Substitutions in a nanobody directed at a universal stress protein

Target, a universal stress protein from Planctomycetales (possibly one domain of it): MGLIQKVLVPTDFSTNADKALEFAMTLAASCQASLHLLYVDDDPLLNSPTTSEDFRAKFEDRMASTLASLLDDEHRRSLRTEYAVARGDAAMEIVDYAAEHEIDLIVVGTKGRSSIADILLGSVANKVVHKAKCPVVTVRP

Starting nanobody: EVQLVESGGGVVQPGGSLRLSCVASRIDARLGITAWYRQTPGNQRDWLATILDDGSTAYADSVKGRFTVSRDNAKNTVYLQMNSLRPEDTALYYCRDFERGYWGQGTLVTVSS

Backbone model:
């Protein structure tokens, strides 16, 4: 077993997150590592008192399916993948997930084309780099 | 690059109705799980409603009973029907597609007497 066995890719389904995922899939395949995809709902949608438990379950199932659809059929078959949906502060949920699941490497996107070129990191990525206990790779577009 | 396009905003009197539309800028971009938000200056975006692929819906308390989210998958369009509008509904309204992470530019709704 190599140094990297579990790779975490948080995604908000943006083009920046897509670039990070592409890199992470290549890396996980090269290292024979498992890939963990995490979506964090940082909106109050799942916490709304008017949202039924049934709707929450359907939403989470659909988001997990959406995470799975980010991989093509070849990668889905060849990579061990875990899909997770969490709710809360995005940076803290990412850091907590990484600690809880003993993630060896976190791969995040920086802000993409919409950010000014001299801005190094978006707010979530910056907090993850600061607080994570494992190495973090930032992927530029 | 895909963007979402909101339309249907405008000026309306209290008690009036408007229907907003959300479409993708490219014909090959299918809308998945879609939500509506609104924002006033200086504030965070407020979630209003979400519709799943199967038509299941959820609403914020502030709009339940007055707003209805719906979808027409053949037209790749999601709608927000807003009834019984109040001055506090004045805001910039956005749609979001969760599958692709896209946001729209927003459409302005003004409710004034």

The site centered on a target helix presenting hydrophobic Phe55, Phe59 and Met63 alongside basic Lys58 and Arg62. All three of the nanobody's CDR loops met this helix, while its framework reached the target's Asp43, Leu45 and Thr50. Numbering is sequential along each chain and follows no antibody scheme. All structures and effects came from prediction and may not reflect real binding. Each mutant was made from, and compared with, the best design so far, termed the baseline.

1. The first mutant had aspartate in place of Glu99, a CDR3 residue that formed a salt bridge with target Arg62 and lay against Thr66. The prediction was improved binding, and this became the baseline. Asp99 kept the bridge and hydrogen-bonded to Thr66, suggesting that the shorter acid was better placed to serve both partners.

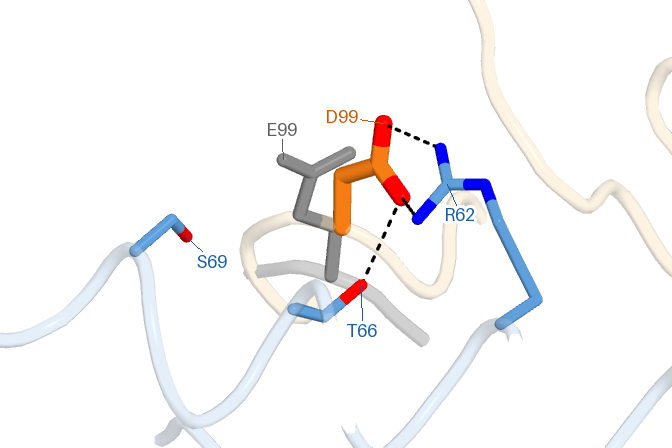
Aspartate in place of Glu99 near target Arg62, Thr66 and Ser69, with the old side chain gray, the new one orange and target residues blue. Dashes in these pictures mark polar contacts in a single prediction; the text goes by what most predictions agree on, which may be fewer bonds.

2. Tryptophan was put in place of Ile33 in CDR1, which packed against target Phe59, Arg62 and Met63. Following this substitution, the nanobody was expected to bind far less tightly. No reliable complex emerged, possibly because the indole ring was too large for the space against the helix.

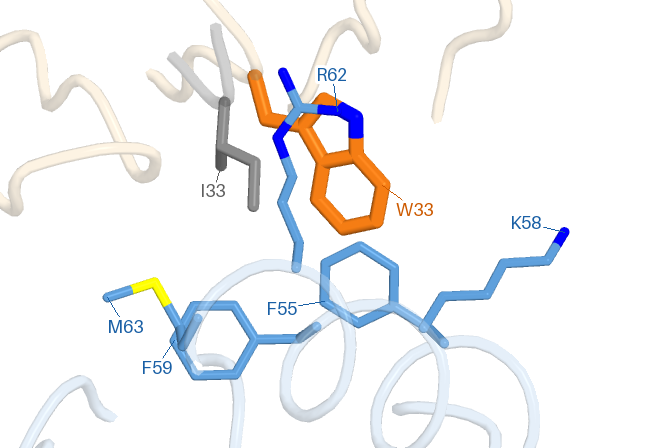
Tryptophan in place of Ile33, with target Phe55, Lys58, Phe59, Arg62 and Met63.

3. Next came valine in place of the nanobody's Thr50, in CDR2, which rested on target Leu45 and Phe55. It left predicted binding about the same, and threonine was retained. The similarly shaped valine made the same contacts, so the hydroxyl appeared dispensable.

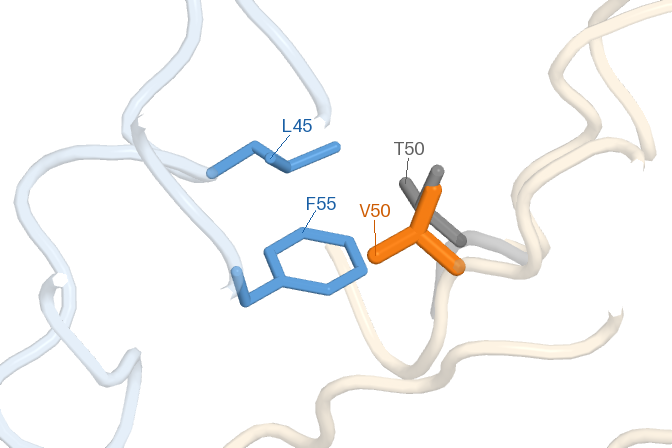
Valine in place of nanobody Thr50, with target Leu45 and Phe55.

4. This mutant combined arginine in place of Asp53, serine in place of Ala58 and isoleucine in place of Arg96. In CDR2, Asp53 had paired with target Arg62 and Ala58 had touched Phe55; in CDR3, Arg96 had paired with target Asp43 while lying near the like-charged Arg113. The computed result was a large impairment, with no dependable binding geometry. Removing salt bridges and setting a positive charge beside Arg62 were plausible causes, but the substitutions could not be separated.

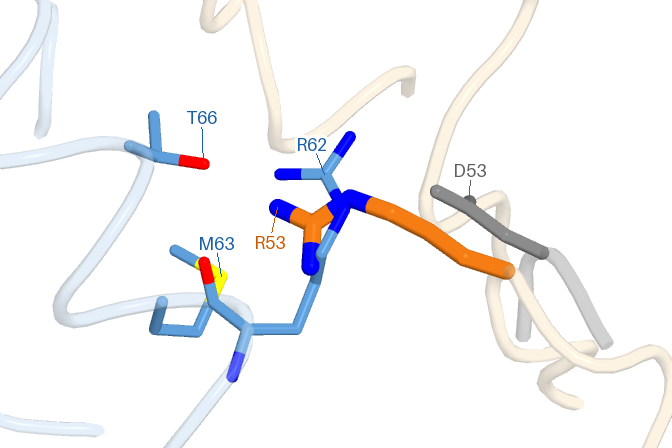
Arginine in place of Asp53, overlaid on the earlier design's pose, with target Arg62, Met63 and Thr66.

5. Valine was tested in place of Ile33, the CDR1 contact with target Phe59, Arg62 and Met63. With this substitution, tighter binding was predicted, and it was carried forward. Val33 kept Phe59 and Arg62 but lost Met63, and framework Asp61 now packed against target Thr50. A smaller branched side chain may have let the nanobody seat more comfortably.

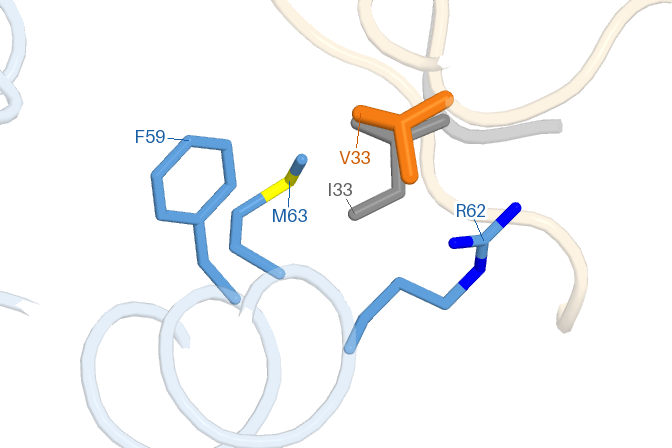
Valine in place of Ile33, with target Phe59, Arg62 and Met63.

6. Glycine was introduced in place of Asp53, which both lay against target Arg62 and formed a salt bridge with it. This severely hurt predicted binding. Gly53 had no persistent target contact. The lost charge pairing was the likely cause, although glycine may also have loosened CDR2.

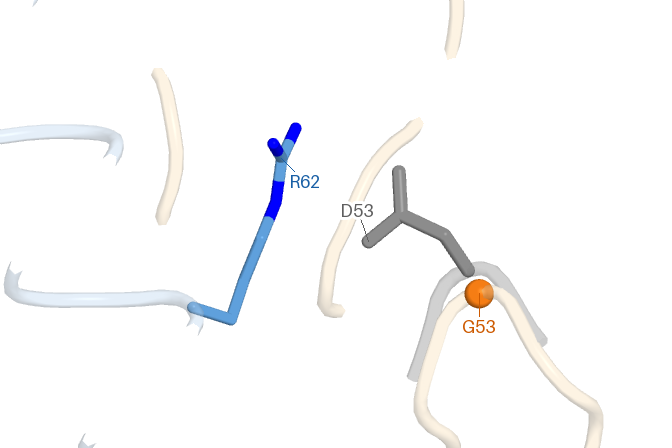
Glycine in place of Asp53, with target Arg62.

7. Leucine went in place of Ala58, the small CDR2 residue against target Phe55. The probable effect was impaired binding. Leu58 reached target Leu45 and Thr51 as well as Phe55, but the nanobody's Leu52 lost Phe59 and its Asp61 lost target Thr50. The extra bulk apparently displaced neighboring parts of the interface.

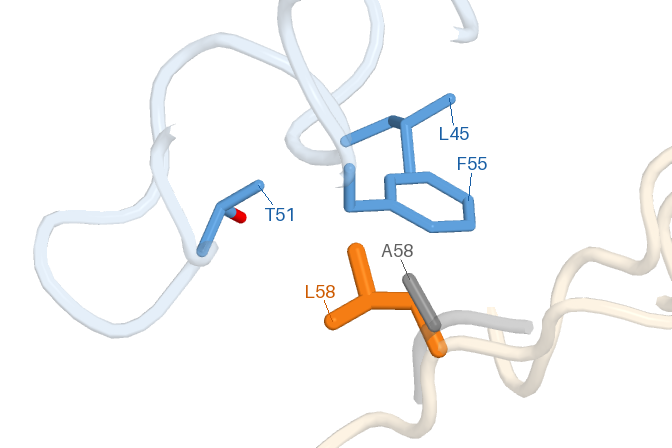
Leucine in place of Ala58, with target Leu45, Thr51 and Phe55.

8. Tyrosine was put in place of Ser56 in CDR2, which touched target Phe55 and hydrogen-bonded to Lys58. The resulting nanobody was expected to bind less tightly. Tyr56 packed on both residues but exchanged the bond to Lys58 for one to the target's Asp54, and nanobody Arg96 came close to target Arg113. Either the exchange or the repulsion may have been costly in this setting.

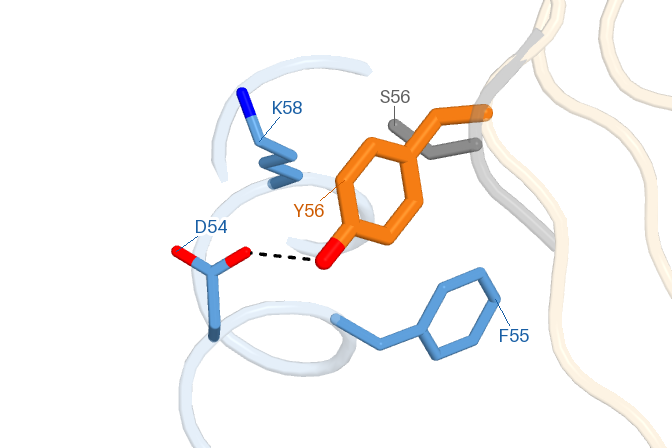
Tyrosine in place of Ser56, with target Asp54, Phe55 and Lys58.

9. The next substitution was valine in place of Thr57, a CDR2 residue that only grazed target Phe55. It made little difference to modeled binding and was not kept. Val57 was equally peripheral, which probably explained the indifference.

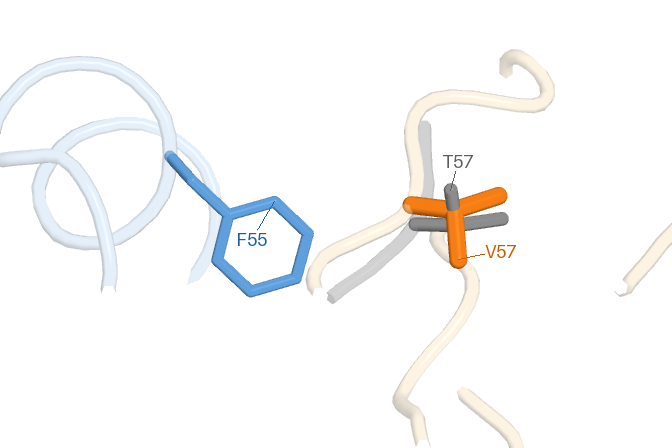
Valine in place of Thr57, with target Phe55.

10. Lysine was tested in place of Arg96, which in the current baseline only brushed target Asp12 and Tyr39. The prediction was essentially no change, and arginine stayed. Lys96 formed a salt bridge with target Asp43, but this brought no evident net benefit, perhaps because pairing charges also costs them their hydration.

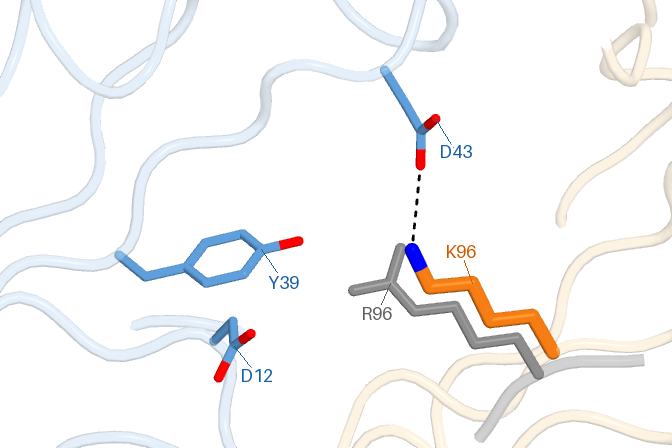
Lysine in place of Arg96, with target Asp12, Tyr39 and Asp43.

11. This mutant carried leucine in place of Ala29, tyrosine in place of Ser56 and asparagine in place of Gly101. Ala29 in CDR1 had no lasting target contact, Ser56 met target Phe55 and Lys58, and Gly101 in CDR3 skimmed target Asp12 and Phe13. With these changes, the nanobody was predicted to bind more tightly, and all three entered the baseline. Leu29 made no stable contact, and Tyr56 behaved as in mutant 8. Asn101 hydrogen-bonded to the Asp12 backbone and packed on Phe13 and Ser14. Elsewhere, nanobody Arg100 paired with target Asp18, the Leu31 backbone bonded to target Arg62, and framework Asp46 met target Leu45, while nanobody Leu52 lost Phe59. Since Tyr56 alone had been unfavorable, the new CDR3 contacts were an attractive explanation, though this mutant could not establish it.

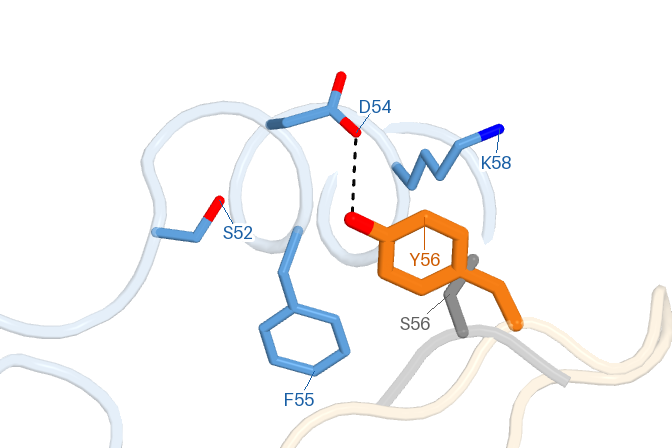
Tyrosine in place of Ser56, with target Ser52, Asp54, Phe55 and Lys58.

12. Tryptophan was introduced in place of Leu52, which packed from CDR2 against target Phe55 and Lys58. This greatly harmed predicted binding. The mutant could not be placed on the target with confidence, suggesting that this central position lacked room for the double ring.

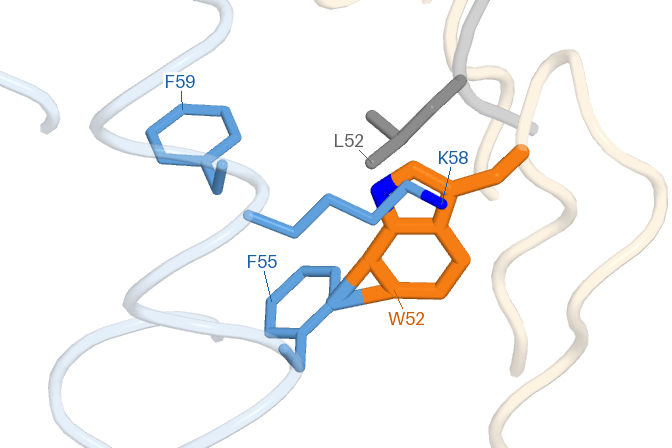
Tryptophan in place of Leu52, with target Phe55, Lys58 and Phe59.

13. Arginine went in place of Gly32, a CDR1 residue in marginal contact with target Arg62. The outcome was a probable improvement in binding, and the mutant became the baseline. Arg32 remained just as marginal, and framework Tyr37 lost its hydrogen bond to target Asp43. The contacts did not explain the gain.

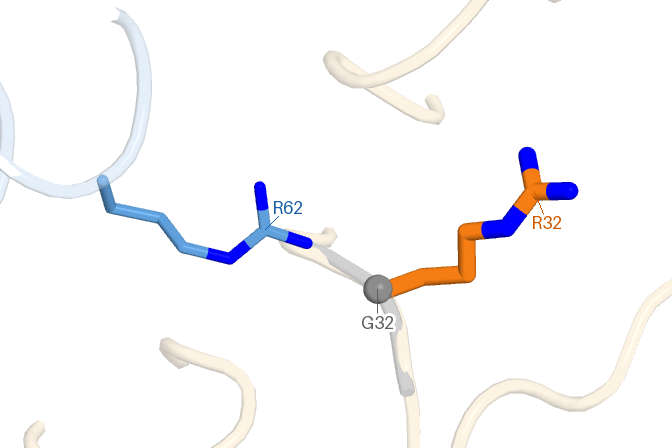
Arginine in place of Gly32, with target Arg62.

14. Leucine was put in place of Asn101, which bonded to the target's Asp12 backbone and lay on Phe13 and Ser14. Afterward, the nanobody was expected to bind much less tightly. Leu101 touched target Asp12, Ser14 and Arg113, and nanobody Tyr37 regained its bond to Asp43. Leucine is close to asparagine in size but has no side-chain hydrogen-bonding group, which this polar loop probably required.

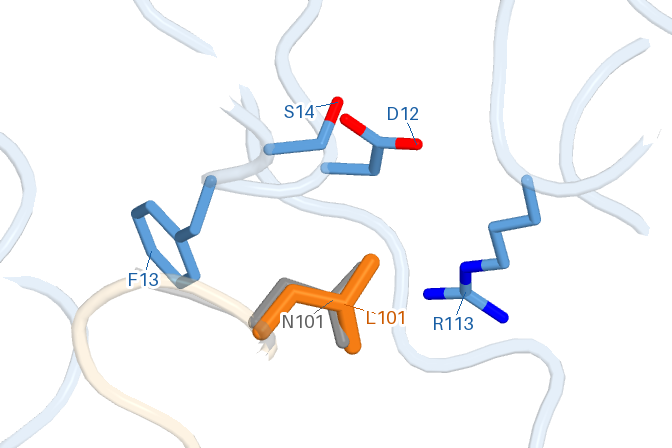
Leucine in place of Asn101, with target Asp12, Phe13, Ser14 and Arg113.

15. The next mutant had leucine in place of Val33, which by now contacted target Met63 as well as Phe59 and Arg62. This hurt predicted binding. Leu33 kept only Phe59, although nanobody Tyr37 again bonded to Asp43. Together with the isoleucine and tryptophan results, this suggested a tight space best filled by a short side chain branched near the backbone.

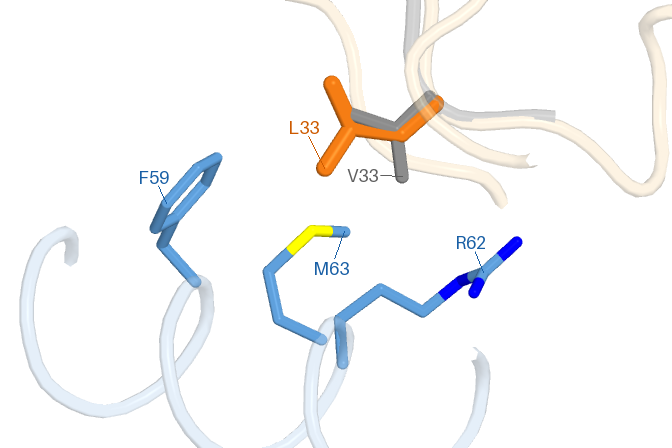
Leucine in place of Val33, with target Phe59, Arg62 and Met63.

16. Valine was tested in place of Arg100, the CDR3 salt-bridge partner of target Asp18. The computed effect was weaker binding. Val100 only brushed target Phe13 and Ser14, and the bond from nanobody Tyr37 to Asp43 reappeared. A short, neutral side chain presumably lacked both the reach and the charge to engage Asp18.

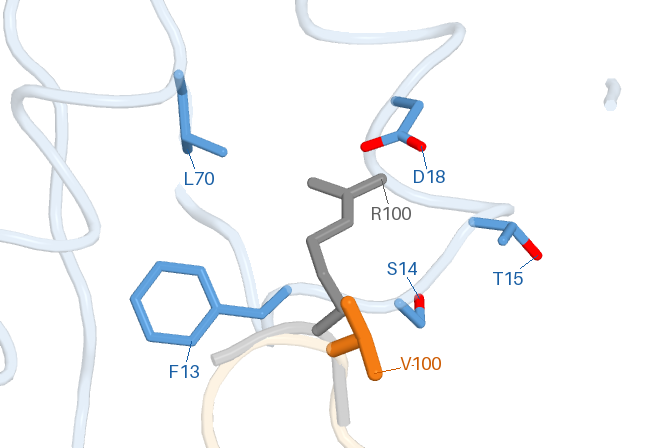
Valine in place of Arg100, with target Phe13, Ser14, Thr15, Asp18 and Leu70.

17. Glycine was restored in place of Asn101, the contact with target Asp12, Phe13 and Ser14. Following this reversion, far weaker binding was predicted. Gly101 merely grazed Phe13, and the returning bond from nanobody Tyr37 to Asp43 evidently did not compensate. This isolated Asn101 as important in the current baseline and supported it as a source of the gain in mutant 11.

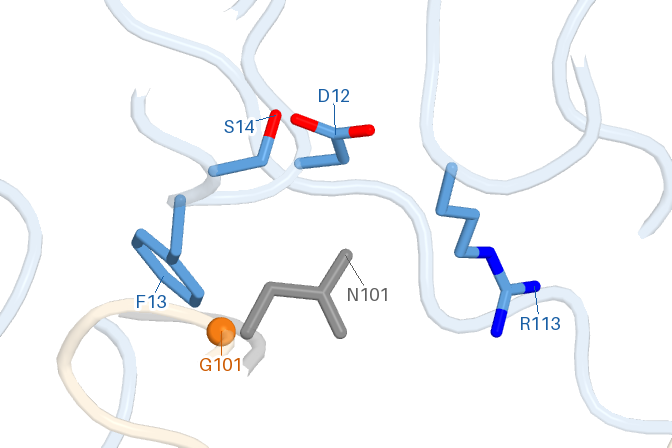
Glycine in place of Asn101, with target Asp12, Phe13, Ser14 and Arg113.

18. This mutant combined phenylalanine in place of Tyr56, glutamate in place of Arg96 and glutamine in place of Arg100. Tyr56 had packed on target Phe55 and Lys58, Arg96 had lightly touched Tyr39, and Arg100 had paired with Asp18. Together the substitutions greatly hurt predicted binding. Phe56 kept its packing and added target Asp54, but Glu96 held no contact, Gln100 only skimmed Phe13 and Ser14, and Asn101 lost Phe13. Losing the Asp18 bridge and making CDR3 more negative near an acidic surface may both have contributed, though no substitution was isolated.

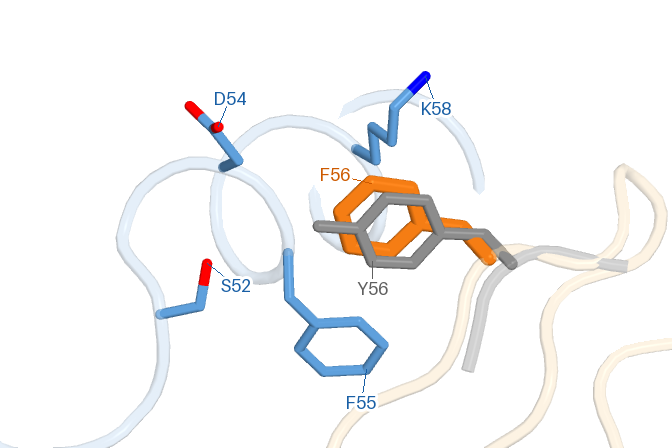
Phenylalanine in place of Tyr56, with target Ser52, Asp54, Phe55 and Lys58.

The best design overall was mutant 13, which differed from the start by Leu29, Arg32, Val33, Tyr56, Asp99 and Asn101. It was predicted to bind far better than the starting nanobody, with a confidently modeled interface.

Final nanobody: EVQLVESGGGVVQPGGSLRLSCVASRIDLRLRVTAWYRQTPGNQRDWLATILDDGYTAYADSVKGRFTVSRDNAKNTVYLQMNSLRPEDTALYYCRDFDRNYWGQGTLVTVSS

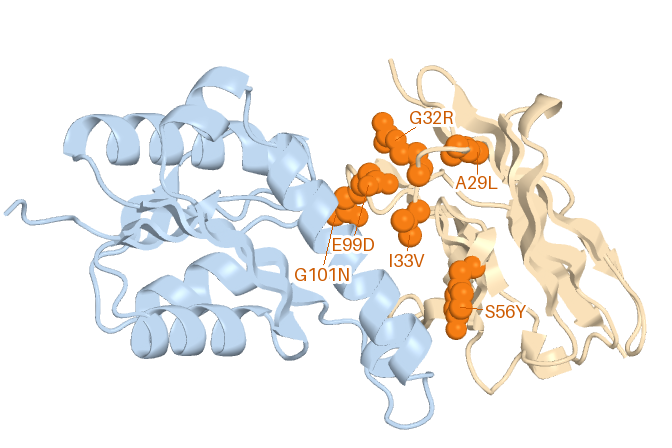
The final complex, with the target pale blue, the nanobody pale orange and side chains that differ from the start as orange spheres.

The predictions favored a closely fitted hydrophobic center bordered by complementary charges. Against the target's Phe55, Phe59 and Met63, they preferred compact nanobody side chains: valine at 33, leucine at 52 and alanine at 58, with threonine or valine at 50. Around target Arg62 they favored acids, namely Asp53 and the shorter aspartate at 99, which also bonded to Thr66. Nanobody Phe98 on target Phe59 and Met63, and nanobody Asp54 paired with target Lys58, were present in both the starting and final designs but went untested.

At the target's Asp12 to Asp18 segment, the predictions favored asparagine at nanobody position 101 for a backbone hydrogen bond and arginine at 100 for a salt bridge. Arg32 was favored for no visible reason, while Leu29 and Tyr56 showed no benefit of their own. The changes disfavored were added bulk at 33, 52 or 58, loss of the charge at 53 or 100, and a residue at 101 whose side chain could not hydrogen-bond.